Designing a minibinder against an Actinomycetes methyltransferase small domain-containing protein

How can a small helical protein cover exposed leucines and prolines while satisfying the charged side chains and backbone groups around them? That is the problem at this site on the target, a methyltransferase small domain-containing protein from Actinomycetes.

Target sequence: MPRHLQAQYGPVGVSYTEELDGGGNTFGRAYAPFVERHLGHVGSAFEWCAGPGFIGFSLLAAGLCTSLDLGDLNPASQAVVDRTVKANGLENQVRFHLSDSFAQVPADLRWDLIVGNPPHVNAAAPASEYQHSHSPLIWKDTDWSIHRDFYAAAPGFLNPGGSILIQENHRFSAPEDFMQMIEDAGLEVVGSFGCGPGFEDYYFLWSRLPEGAR

Starting binder: MDEKTIKEFLKTFDTSKVTEEEIDELAELLAKLYSGEEPPEDSDIDKIRKIMKKIKQLVPISISQFLEENS

In silico complex, binder last:
């Protein structure tokens, strides 16, 4: 039986298991300072590849969004998210979507901010002990196909002027790996940014839907 | 959470483009993911993604909300 754990994000206790924590309990904490500094309060947020929702709940707990939607393919993520929501009385602010990216999400939903910590490794096969011992859903994105599908769909789920802020890992990618798919989707690249002290391996890639779009 | 429960939840989606066999297989594979007892194979993940492409959420309801409403 997986061991159930809890991580505290301000007033919100987030339930998780070790199998669901691809590092988000640590680097997910970099999001709130960045969002506060560069975006301020957003009305609505969606977390892609949410797992337990460390990023999204950290934003909600910091008062940086009013509503939060989480998407993940793994029903175990839904179970721990539901536990978090119930334990913190968040039923009216948080929804979960059992979904492969946006594929199962109702097409009329839109958000001001999309965040995520997607699989970082463009490889066909595992190459490390971590990769051999962990779900491919956590680390693997062969030929960037998961990223390409995400960026192609995401503009349809953004309010005009809405942002996408994705955490990536310098050991496995550079911003240039994603520029063409972002631009092909009609998104504007704002830039790439460091995640702050203690997160030197990571960067944020920030893109935005222009105000006049669709 | 067991395979039967997952299958009943999946039927709250628009499943008009999948067969009963595909829904059975999807529920089995999602139950395997839920258990977390071992990492899934690439072929399991590929099959999950293939079947999931054919279904769409009709109402944004979680599996816990589904269980409460049907208990």

All structures and outcomes here are computed, and none has been confirmed by experiment. Each candidate is made from, and compared with, the best design so far, called the template. Edits are always to the 71-residue binder; below, residues numbered up to 71 are the binder's and higher ones are the target's.

Candidate 1. Leu30 in helix 2 rests on target Pro75, while loop residue Lys56 touches Gln104 and hydrogen-bonds to the Ala103 and Val105 backbone. Is Leu30Tyr + Lys56Tyr a help, a hindrance or neither? Prediction: a hindrance. Tyr30 adds Leu98 and a hydrogen bond to the Leu73 backbone, but Tyr56 only grazes Ala103. Losing lysine's contacts may outweigh the gains.

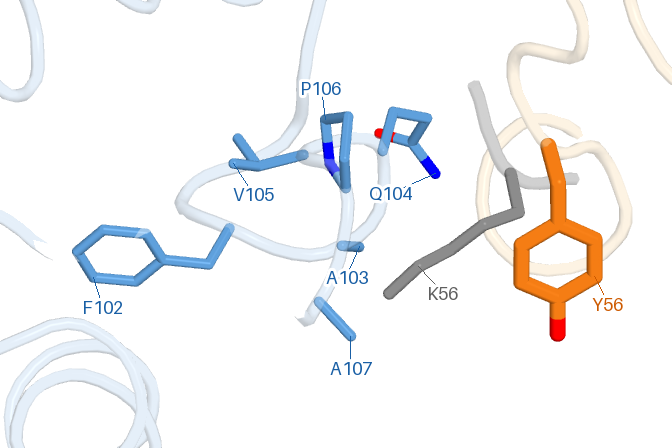
Lys56Tyr near target Ala103, Gln104 and Val105, with the old side chain gray, the new one orange and target residues blue. Here and below, any dashes link polar atoms that lie close in one sampled model; some don't hold up in repeat predictions, and the text doesn't count them.

Candidate 2. Leu30 touches target Pro75; Arg49 in helix 3 lies against Leu73 and Ile146 and forms a salt bridge with Asp100. Where does Leu30Met + Arg49Glu stand? Prediction: far behind the template. No reliable pose emerges. Placing a negative charge near Asp100 plausibly causes repulsion, though the edits are not separated.

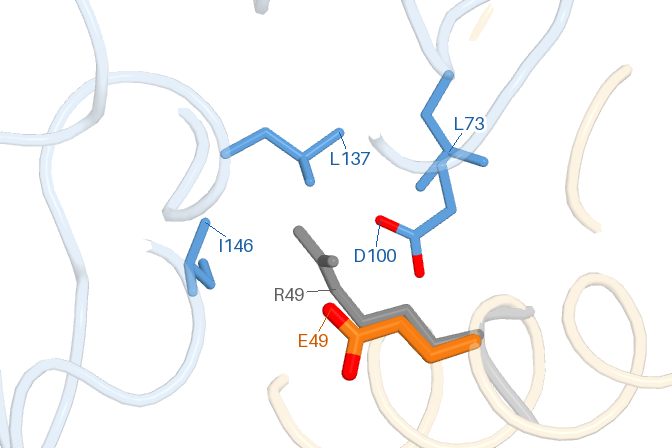
Arg49Glu, laid onto the template's pose, near target Leu73, Asp100 and Ile146.

Candidate 3. Tyr34 in helix 2 covers target Pro75, Ala76 and Ala79, and Asp42 in helix 3 pairs with Lys140. If we make Tyr34Phe + Asp42Glu, do we lose affinity? Prediction: yes, affinity falls. Both replacements keep those partners, but binder Pro40 loses Pro136. The longer acid or the missing hydroxyl may shift the fit.

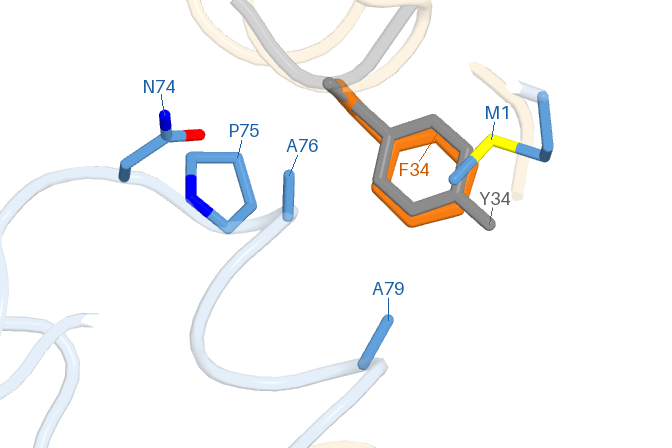
Tyr34Phe beside target Pro75, Ala76 and Ala79.

Candidate 4. Tyr34 covers that same patch, and Ile63 in helix 4 touches target Gln78. What verdict would you give Tyr34Gln + Ile63Arg? Prediction: favorable; binding goes up, and this becomes the template. Gln34 keeps Pro75 and Ala76, while Arg63 finds no steady partner. Elsewhere, binder Met52 gains Ser99 and Lys53 pairs with Asp149, so the benefit may be indirect.

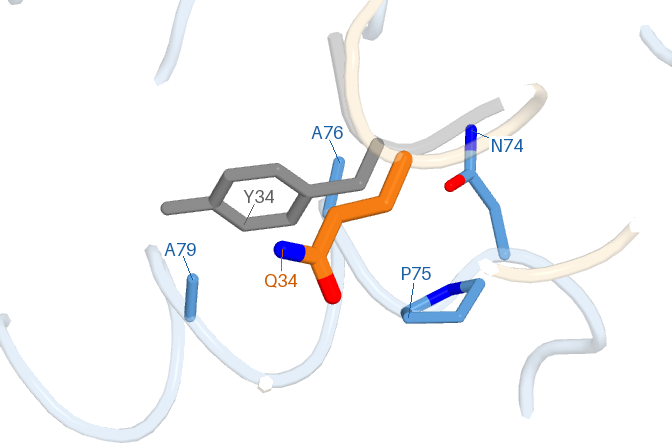
Tyr34Gln beside target Pro75, Ala76 and Ala79.

Candidate 5. Phe9 in helix 1 rests on target Leu98, and Arg49 pairs with Asp100. Does Phe9Leu + Arg49Lys help, hinder or do neither? Prediction: it hinders. Leu9 only brushes Gln78 and Leu98, Lys49 forms no salt bridge, and Lys53 loses Asp149. Both shorter side chains may lack the necessary reach.

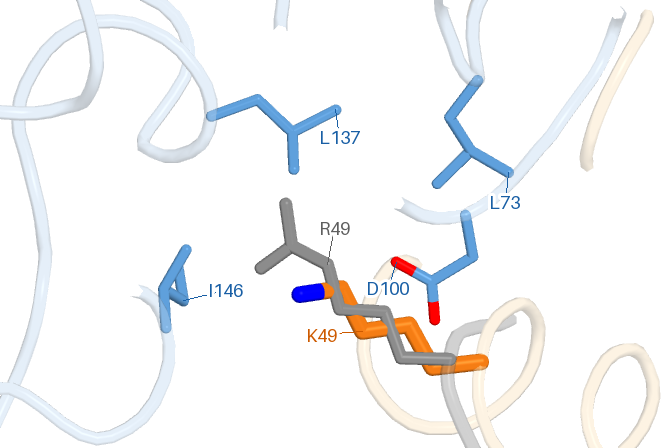
Arg49Lys near target Leu73, Asp100 and Ile146.

Candidate 6. With Phe9 lying against target Leu98, where does Phe9Tyr stand? Prediction: about level with the template, which is retained. Tyr9 keeps the contact and hydrogen-bonds to the Leu98 backbone. That bond may merely repay the cost of taking the hydroxyl out of water.

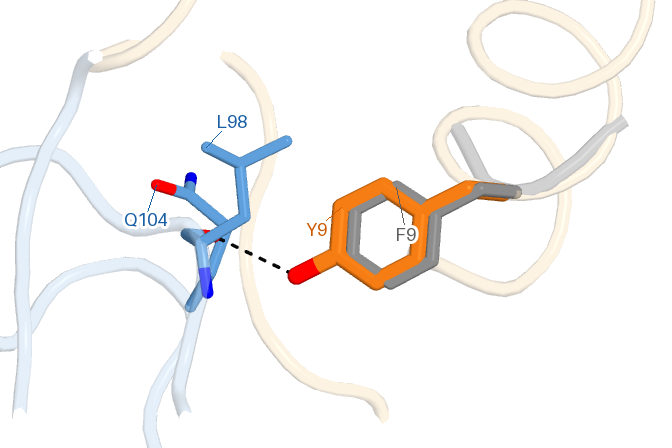
Phe9Tyr near target Leu98 and Gln104.

Candidate 7. Loop residue Gln57 touches target Pro106 in this template. Does Gln57Pro cost affinity? Prediction: no, we gain it, and the edit is carried forward. Pro57 meets both Gln104 and Pro106. Its ring restricts the backbone and may hold the loop in a shape suited to the target.

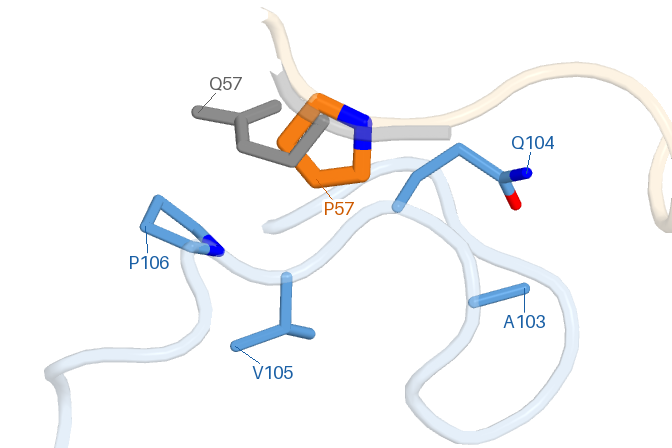
Gln57Pro beside target Gln104 and Pro106.

Candidate 8. Met52 in helix 3 contacts target Leu73, Ser99 and Gln104, and Arg63 now pairs with Asp108. What is your verdict on Met52Leu + Arg63Ile? Prediction: unfavorable; binding goes down. Leu52 keeps its backbone hydrogen bond to Gln104 but trades Leu73 and Ser99 for Asp100, while Ile63 touches only Gln78. Losing either methionine's flexible reach or the salt bridge could be responsible.

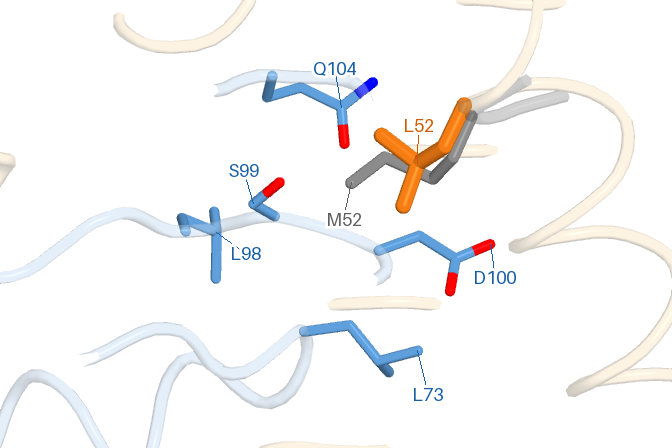
Met52Leu among target Leu73, Ser99, Asp100 and Gln104.

Candidate 9. Pro57 sits against target Gln104 and Pro106. Is Pro57Val a help, a hindrance or neither? Prediction: a hindrance. Val57 touches both and adds Val105, so contacts alone do not explain the drop. Proline's hold on the backbone may matter more.

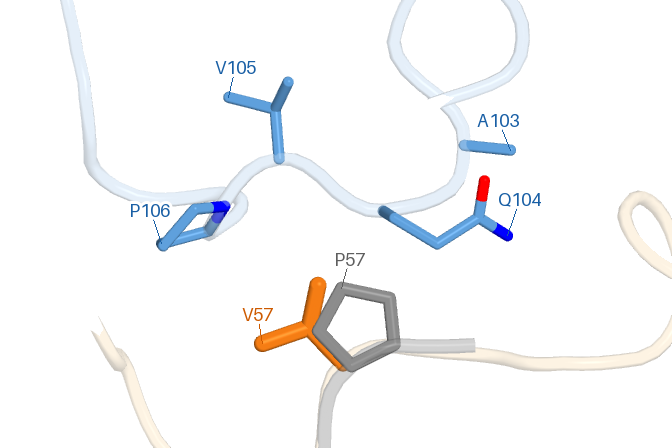
Pro57Val beside target Gln104, Val105 and Pro106.

Candidate 10. In the binder's loops, Pro40 rests on target Ser135 and Pro136, while Leu58 has no lasting target contact. Where does Pro40Leu + Leu58Gly stand? Prediction: ahead of the template, which it replaces. Leu40 only skims those residues, and Gly58 has no steady partner either. The contacts leave this gain unexplained, and neither edit can be credited alone.

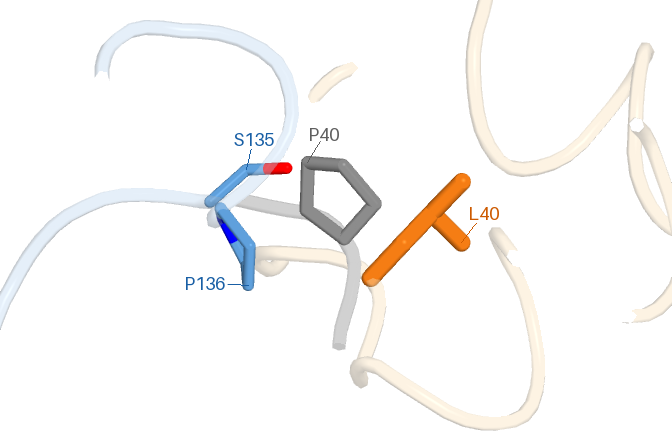
Pro40Leu near target Ser135 and Pro136.

Candidate 11. Phe9 touches target Leu98, and Gln34 touches Pro75 and Ala76. If we make Phe9Trp + Gln34Arg, do we lose affinity? Prediction: yes, it falls sharply. Both new residues keep the same partners, leaving the cause unclear. Tryptophan's bulk or arginine's charge may suit these nonpolar patches poorly.

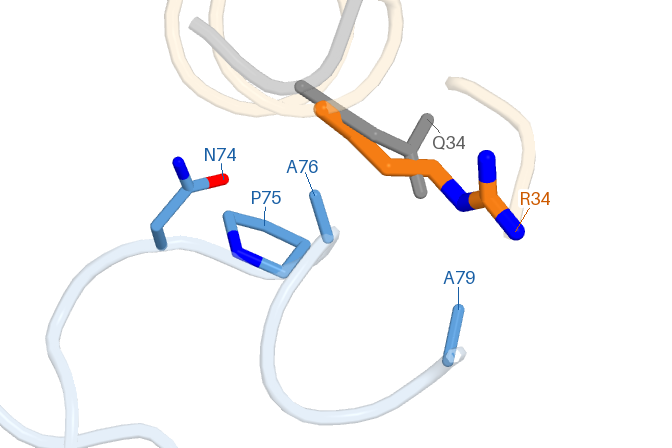
Gln34Arg beside target Pro75 and Ala76.

Candidate 12. Pro57 now lies along target Gln104, Val105 and Pro106. How would you judge Pro57His? Prediction: unfavorable; binding weakens. His57 retains only Pro106. Like glutamine and valine, it lacks proline's backbone constraint, which supports the idea that loop shape matters here.

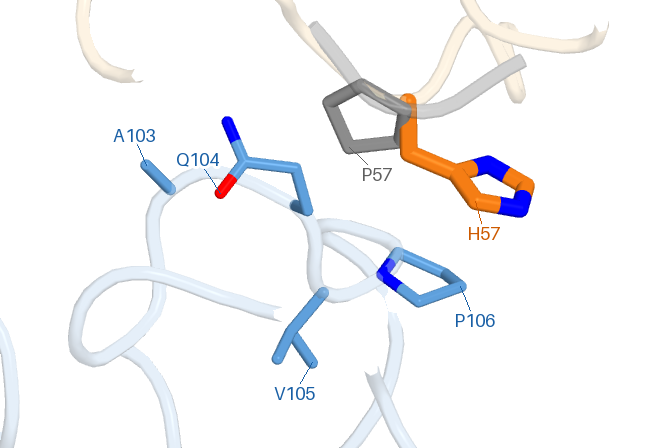
Pro57His beside target Gln104, Val105 and Pro106.

Candidate 13. Leu33 in helix 2 contacts target Asn74 and Leu137. Does Leu33Met help, hinder or do neither? Prediction: neither, really, so leucine stays. Met33 also reaches Leu73, but the cost of ordering a more flexible side chain may cancel that gain.

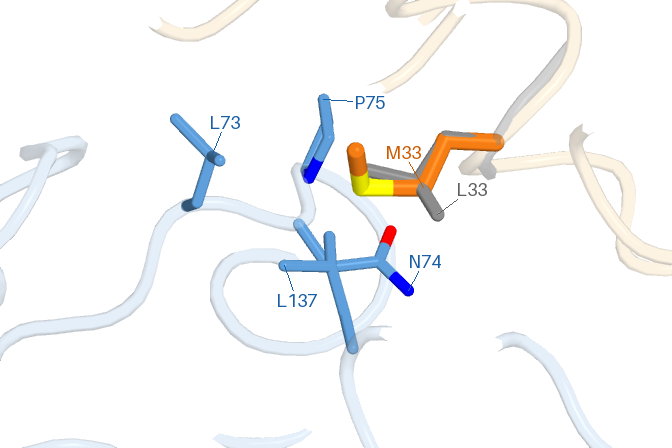
Leu33Met among target Leu73, Asn74 and Leu137.

Candidate 14. Lys53 in helix 3 forms a salt bridge with target Asp149. Where does Lys53Arg stand? Prediction: ahead, and it becomes the template. Arg53 keeps the bridge, while binder Phe9 gains Gln78 and Arg63 gains Gln78 and Ala79. Arginine's broad guanidinium group may pair better with the carboxylate and subtly reseat the binder.

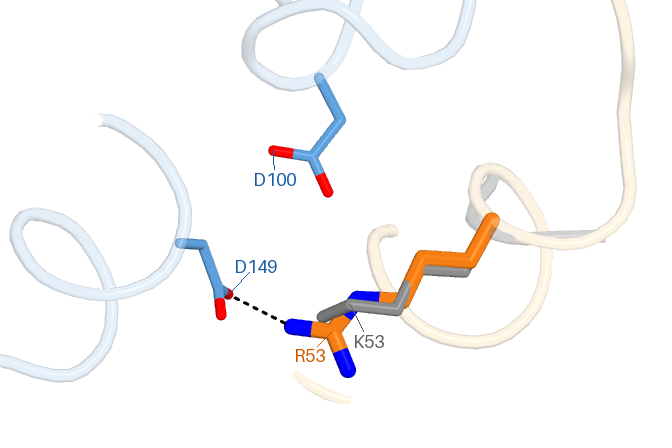
Lys53Arg near target Asp100 and Asp149.

Candidate 15. Ile45 in helix 3 nestles against target Pro136 and Leu137. Does Ile45Leu cost affinity? Prediction: yes, a great deal. Leu45 keeps both partners, but Arg49 loses a salt bridge with Asp149, and Phe9 and Arg63 lose Gln78. Moving the side chain's branch point may disturb how the whole helix sits.

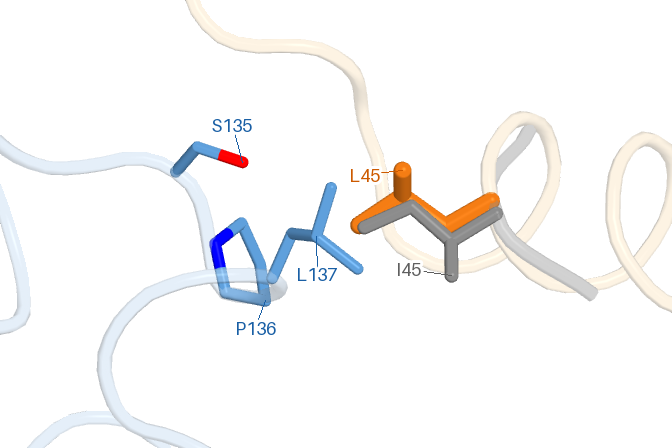
Ile45Leu beside target Pro136 and Leu137.

Candidate 16. Arg49 now forms salt bridges with both target Asp100 and Asp149. What verdict would you give Arg49Gln? Prediction: strongly unfavorable; binding drops steeply. Gln49 scarcely reaches Asp100, and both bridges disappear. A shorter, neutral amide seems unable to satisfy this acidic pair.

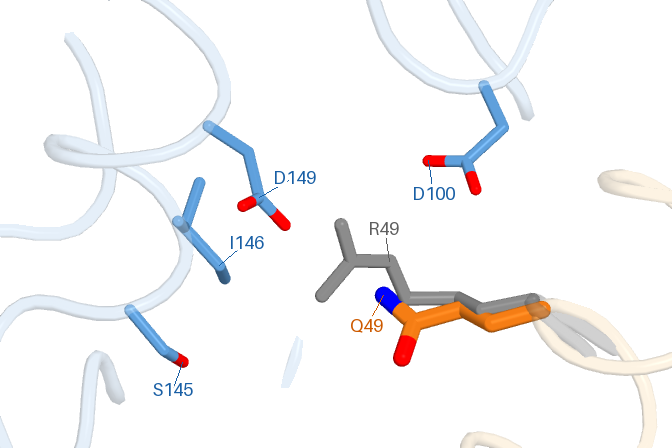
Arg49Gln near target Asp100 and Asp149.

Candidate 17. Arg63 now lies along target Gln78 and Ala79 and pairs with Asp82. Is Arg63Ile a help, a hindrance or neither? Prediction: a hindrance. Ile63 keeps only Gln78, which binder Phe9 no longer touches. Made alone, this reversal suggests that arginine's length and charge are useful here.

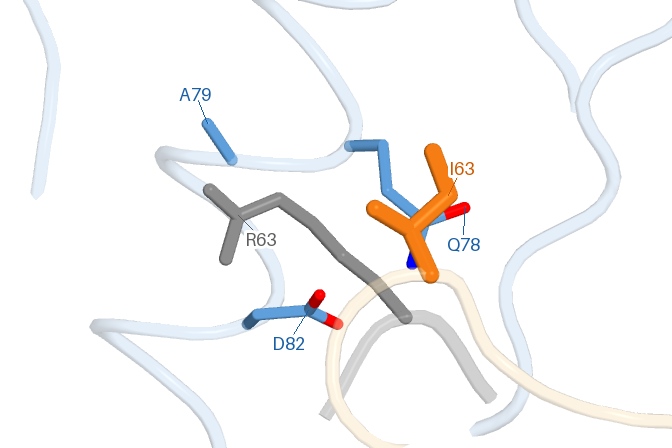
Arg63Ile beside target Gln78, Ala79 and Asp82.

Candidate 18. With Arg49 bridging target Asp100 and Asp149, where does Arg49Lys stand? Prediction: far behind the template. Lys49 touches Asp100 but makes neither bridge, and binder Ser64 loses its hydrogen bond to Asp82. Positive charge alone appears insufficient; spanning both acids probably takes arginine's reach and forked tip.

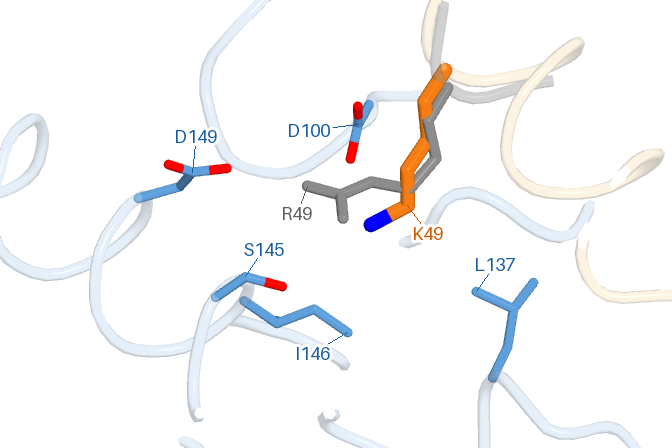
Arg49Lys near target Asp100 and Asp149.

The best design overall is candidate 14, which differs from the start by Tyr34Gln + Pro40Leu + Lys53Arg + Gln57Pro + Leu58Gly + Ile63Arg. It is predicted to bind far better than the starting binder, and its interface is modelled with confidence.

Final binder: MDEKTIKEFLKTFDTSKVTEEEIDELAELLAKLQSGEEPLEDSDIDKIRKIMRKIKPGVPISRSQFLEENS

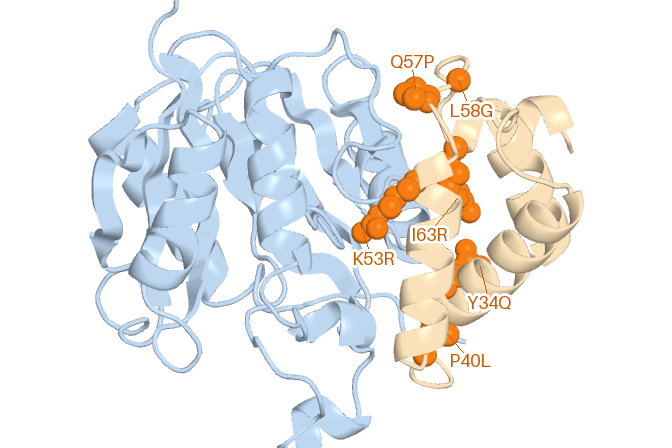
The final complex, with the target pale blue, the binder pale orange and side chains that differ from the start as orange spheres.

What does this target want from a binder? The predictions favor arginine facing its aspartates: binder Arg49 at Asp100 and Asp149, Arg53 at Asp149, and Arg63 at Asp82. They also favor particular nonpolar shapes, with Ile45 against target Pro136 and Leu137, and rigid Pro57 along Gln104 to Pro106. Binder position 9 accepts phenylalanine or tyrosine, and position 33 leucine or methionine. Gln34, Leu40 and Gly58 are supported only by paired edits, as is keeping Leu30, Asp42, Met52 and Lys56.

The predictions argue against replacing Arg49 or Pro57, and against assuming that similar residues are interchangeable: lysine at 49 and leucine at 45 both sharply reduce predicted binding.